An aspartate stands out among the largely nonpolar residues of this site on the minor capsid protein. Set in one of the target's helices, it hydrogen-bonds to the binder's backbone where the first of two binder helices begins. The binder is a 65-residue minibinder, and the loop joining its helices also reaches the target. All structures and binding effects here are computed, and none is measured.

Target sequence: MTAINLAGGPQEFAEFKFGKRHRKLYFNDELNMKLADTRLSVGKHLHALDDQKKMTELDDKPVKEQRQFLNKLYKDLRGELSIFFDDQFGEGAGDDLYRLTNKSTERMAAAFFMVVKEYDELREQRDSYIDTYYKSRKATKKK

Starting binder: SRYSKFFQILMTVFADFVQELIDFFKDIVENGDETFFFTAFSDEEINEFVDELEKVRDYFLSLLN

Each step edits the parent, meaning the best binder so far.

## Step 1: D43K and F49V

Both edits fall in helix 2, where D43 has no lasting target contact and F49 rests against target K117. With the pair in place, the target is predicted to be engaged worse than by the parent, which is kept. The variant cannot be placed reliably, and neither edit can be singled out.

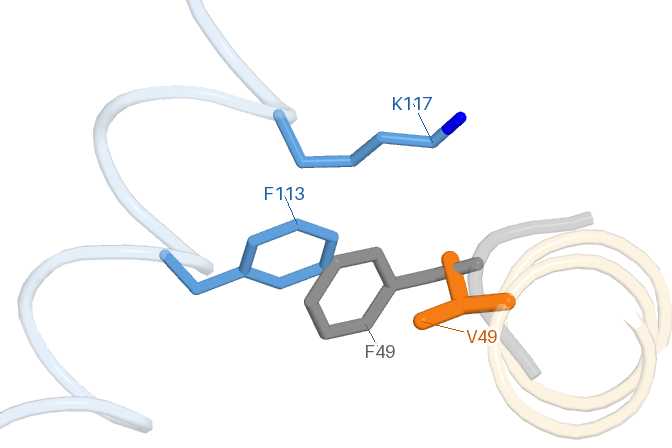
F49V beside target F113 and K117, with the old side chain gray, the new one orange and target residues blue. Throughout, dashed lines are the polar contacts of just the one model drawn; the discussion ignores those that don't recur across predictions.

## Step 2: D43E

Here the noncontacting D43 alone is lengthened, keeping its charge. The mutant shows diminished predicted binding and is set aside. Its pose is uncertain, and the contacts do not explain the loss.

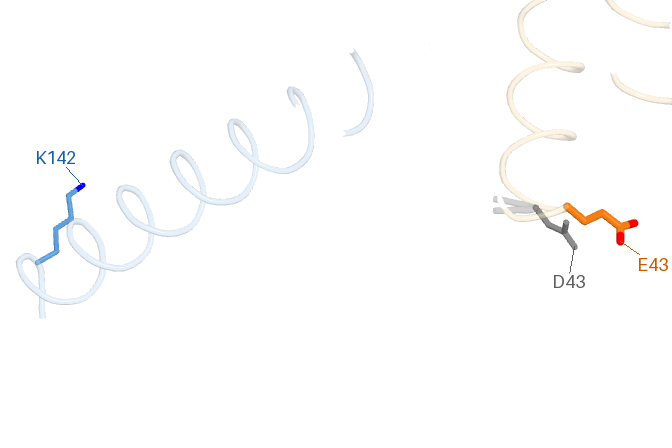
D43E with target K142.

## Step 3: F6Y and E52R

In helix 1, F6 lies among target M55, L58, Q66 and F69; in helix 2, E52 forms a salt bridge with target K117. Introducing both edits decreases predicted affinity, so the parent stays. No dependable pose emerges. Burying a hydroxyl or placing arginine beside lysine could each be costly.

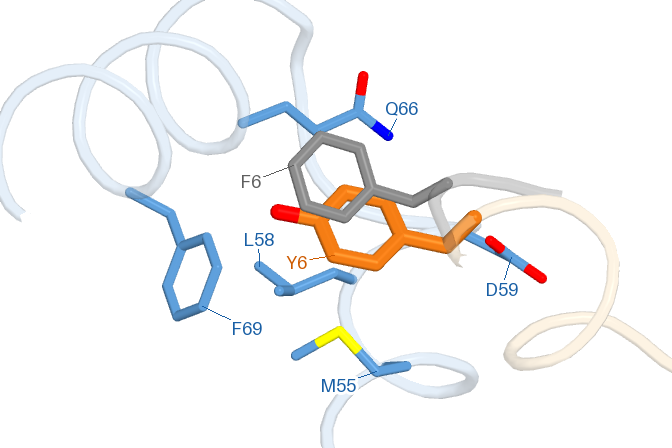
F6Y, laid onto the parent's pose, with target M55, L58, D59, Q66 and F69.

## Step 4: V13F

V13, in helix 1, only grazes target Y74. With V13F in place, modelled engagement is worse than the parent's, and the edit is dropped. The ring may lack room, though the complex is too uncertain to show this.

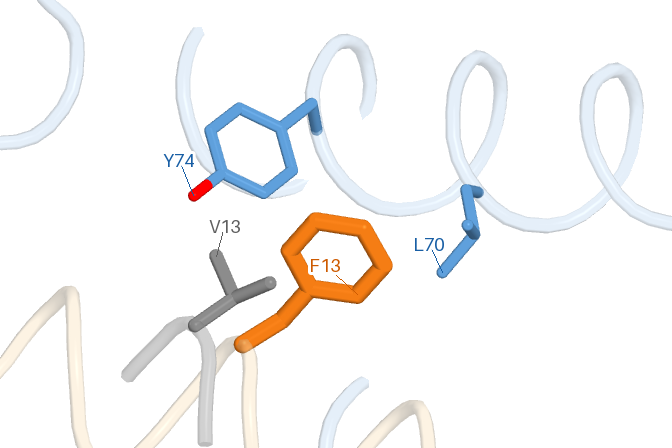
V13F with target L70 and Y74.

## Step 5: S42Y

S42 sits in the connecting loop without a steady target partner. Predicted binding is diminished in the tyrosine mutant, which is not retained. Its placement is unresolved, leaving no contact-based explanation.

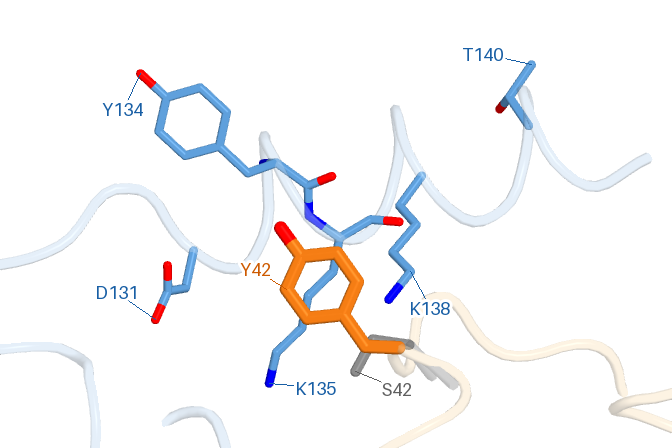
S42Y with target D131, Y134, K135, K138 and T140.

## Step 6: F41Y

Loop residue F41 leans on target M114, K117 and E118. Introducing F41Y lowers computed affinity, and phenylalanine stays. The new pose is doubtful, but the hydroxyl may lose water without finding a hydrogen-bond partner.

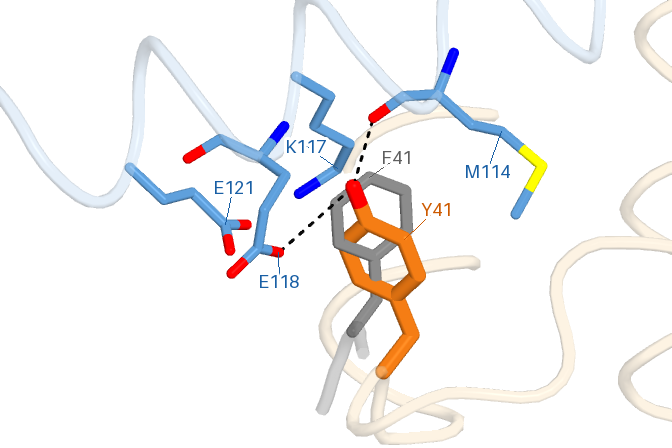
F41Y with target M114, K117, E118 and E121.

## Step 7: L21M

L21, in helix 1, contacts target A110. With L21M in place, the target is predicted to be engaged far better, and this variant becomes the parent. M21 reaches target E106, A109, A110 and F113, while binder L10 gains target L49 and binder F17 gains target Y74 and L77. The flexible, unbranched side chain probably lets the whole helix settle more closely.

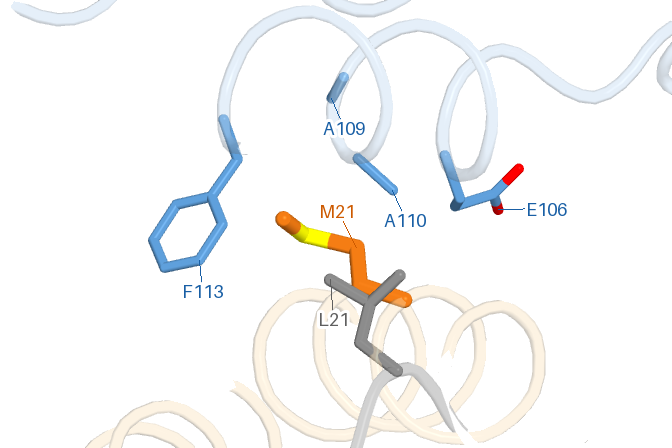
L21M with target E106, A109, A110 and F113.

## Step 8: F36G

In the parent's loop, F36 touches target L100 and T101 and shares a backbone hydrogen bond with target G19. The glycine mutant shows greatly enhanced predicted binding and is carried forward. G36 merely brushes target K17, but binder F37 now bonds to that residue backbone to backbone, and binder T35 covers target L100. Glycine's flexibility may let the loop align with the target strand, outweighing losses such as the salt bridge from binder D27 to target R107.

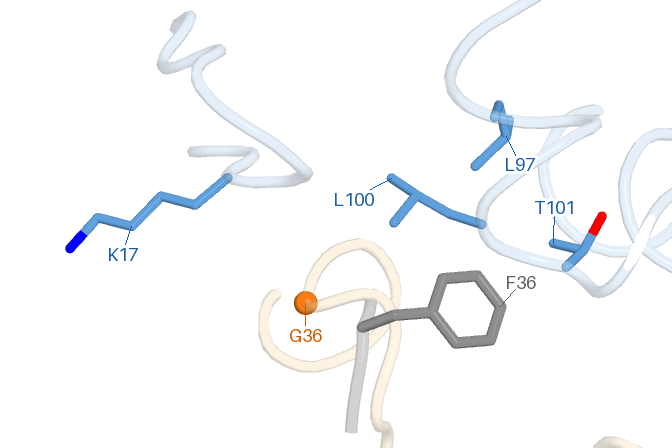
F36G with target K17, L97, L100 and T101.

## Step 9: F7G

F7, early in helix 1, lies against target M55. Introducing F7G leaves predicted affinity about unchanged, and the parent stands. G7 makes little contact, but binder L10, M11 and F14 pick up target M55, L49 and L46, respectively, which may compensate for the missing ring.

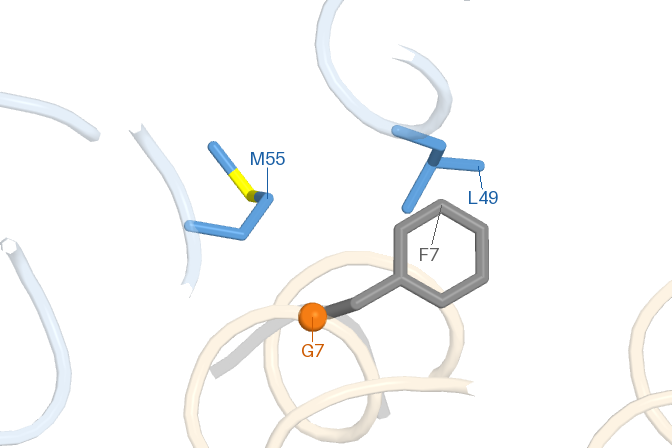
F7G with target L49 and M55.

## Step 10: S4N and L10S

S4, just before helix 1, hydrogen-bonds to target D59 and the M55 backbone; within the helix, L10 nestles against target L49, F69 and L70. With both edits in place, modelled engagement is far worse, and neither is kept. N4 bonds instead to target T56, and S10 retains only target L49. Lost nonpolar packing, altered hydrogen bonding or both could be responsible.

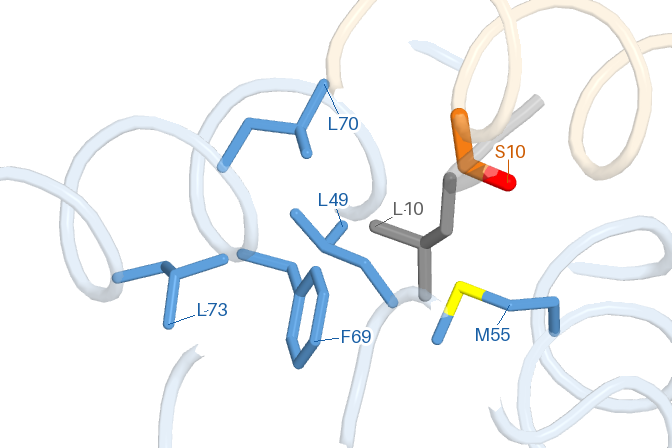
L10S with target L49, M55, F69, L70 and L73.

## Step 11: F7G and F25L

Two rings of helix 1 are replaced: F7, on target M55, and F25, on target A110 and M114. Predicted binding is enhanced in the double mutant, which becomes the parent. G7 again makes scant contact, L25 keeps target A110, and binder F38 takes up target M114. Since F7G alone is neutral, the gain appears to need F25L, by itself or together with G7. The smaller leucine may make room for F38.

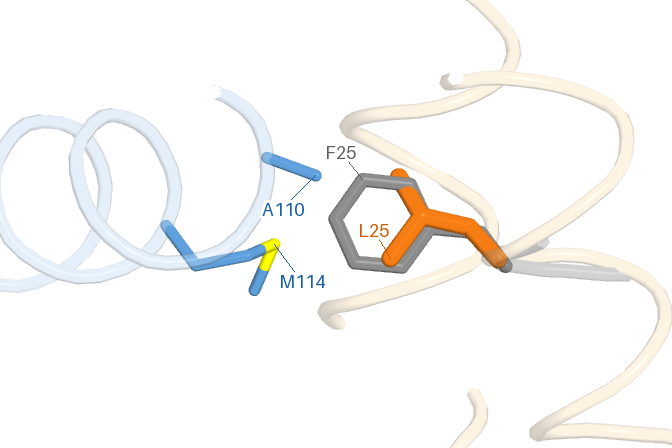
F25L with target A110 and M114.

## Step 12: K5N

K5 begins helix 1, its backbone bonded to target D59. Introducing K5N leaves computed affinity essentially unchanged, so lysine is retained. N5 makes the same bond, which suggests that the side chain matters little.

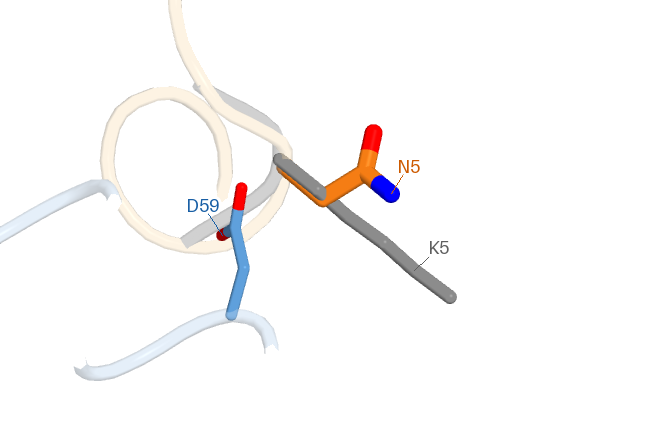
K5N with target D59.

## Step 13: R2Y and F37H

Near the binder's N-terminus, R2 skims target Q52, while loop residue F37 is surrounded by target F16, F18, F85, F89, A111 and V115. With both edits in place, the target is predicted to be engaged far worse, and the parent remains. No trustworthy pose is obtained. Polar histidine in this aromatic pocket is a plausible cause, although R2Y cannot be excluded.

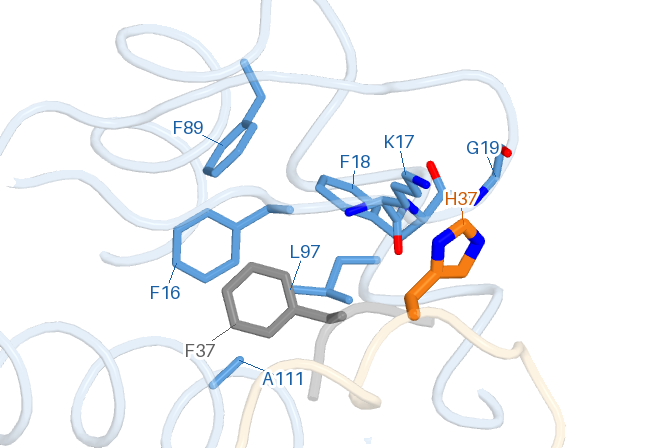
F37H, laid onto the parent's pose, with target residues including F16, F18, F89 and A111.

## Step 14: F6D and M21I

In helix 1, F6 contacts target M55, L58, D59, Q66, F69 and L70, and M21 meets target E106, A109 and A110. The double mutant has diminished predicted binding and is discarded. D6 scarcely reaches target D59, and binder S4 and K5 lose their hydrogen bonds to target M55 and D59, respectively. I21 touches target E106, A110 and F113. Exchanging a ring for a negative charge near D59 may dislodge the start of the helix, but branched isoleucine could also contribute.

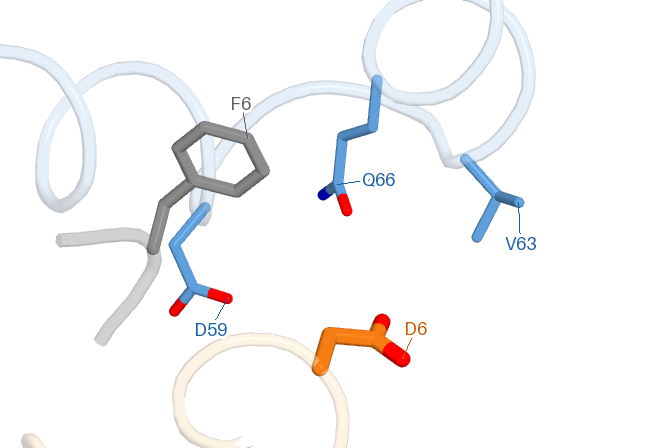
F6D, with the old binder laid onto the new pose, beside target D59, V63 and Q66.

## Step 15: F49L

F49, in helix 2, now lies against target F113, M114 and K117. Introducing F49L leaves expected affinity about the same, and the edit is not adopted. L49 still reaches target F113 and M114, so leucine apparently supplies enough nonpolar surface.

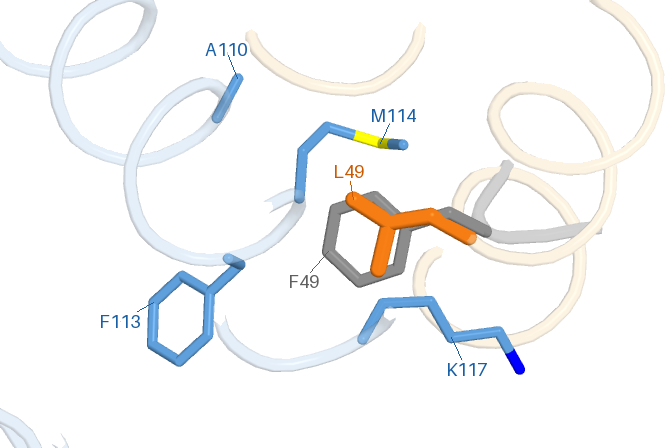
F49L with target A110, F113, M114 and K117.

## Step 16: E45D

E45, in helix 2, sits near the like charges of target E118 and E121. With E45D in place, the target is predicted to be engaged about as well as by the parent, which is kept. D45 remains near both glutamates, so any repulsion presumably persists.

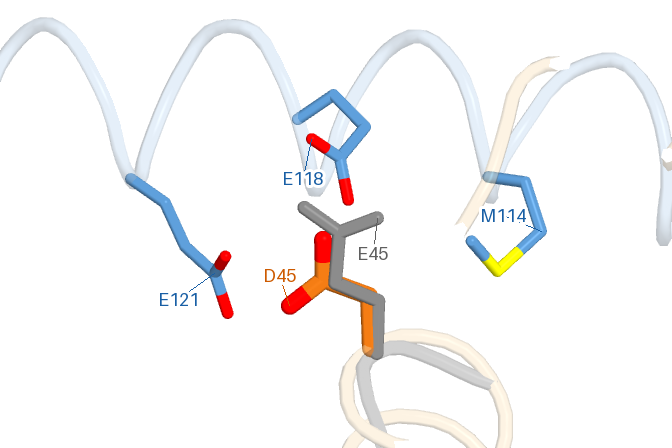
E45D with target M114, E118 and E121.

## The resulting design and the target's preferences

The best design is that of step 11, carrying F7G, L21M, F25L and F36G. It is predicted to bind far better than the starting binder, and its interface is modelled with confidence.

Final binder: SRYSKFGQILMTVFADFVQEMIDFLKDIVENGDETGFFTAFSDEEINEFVDELEKVRDYFLSLLN

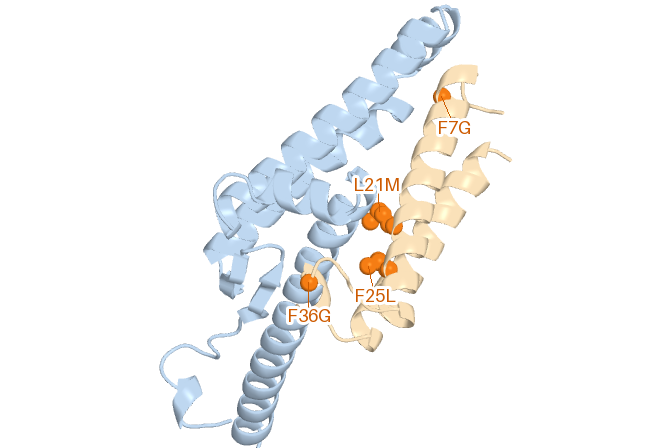
The whole final complex, with the target pale blue, the binder pale orange and the side chains that differ from the start as orange spheres.

The predictions favor a binder with a long nonpolar face on helix 1: an aromatic F6, an aliphatic L10, the rings of F14, F17 and F24, and methionine over leucine at position 21. At the head of this helix, S4 and the backbone of residues 5 and 6 hydrogen-bond to target D59. In the loop, they favor glycine at 36, with F37 in the target's aromatic pocket and phenylalanine over tyrosine at 41. Helix 2 contributes phenylalanine or leucine at 49, and its acidic E48 and E52 pair with target K117.

Bulk is not favored everywhere, since binder positions 7, 25 and 36 do without their rings, and adding one at 13 or 42 lowers the starting design's predicted affinity, as does lengthening D43. Polar or charged replacements at 6, 10 and 37 also appear best avoided, although that evidence comes entirely from paired edits.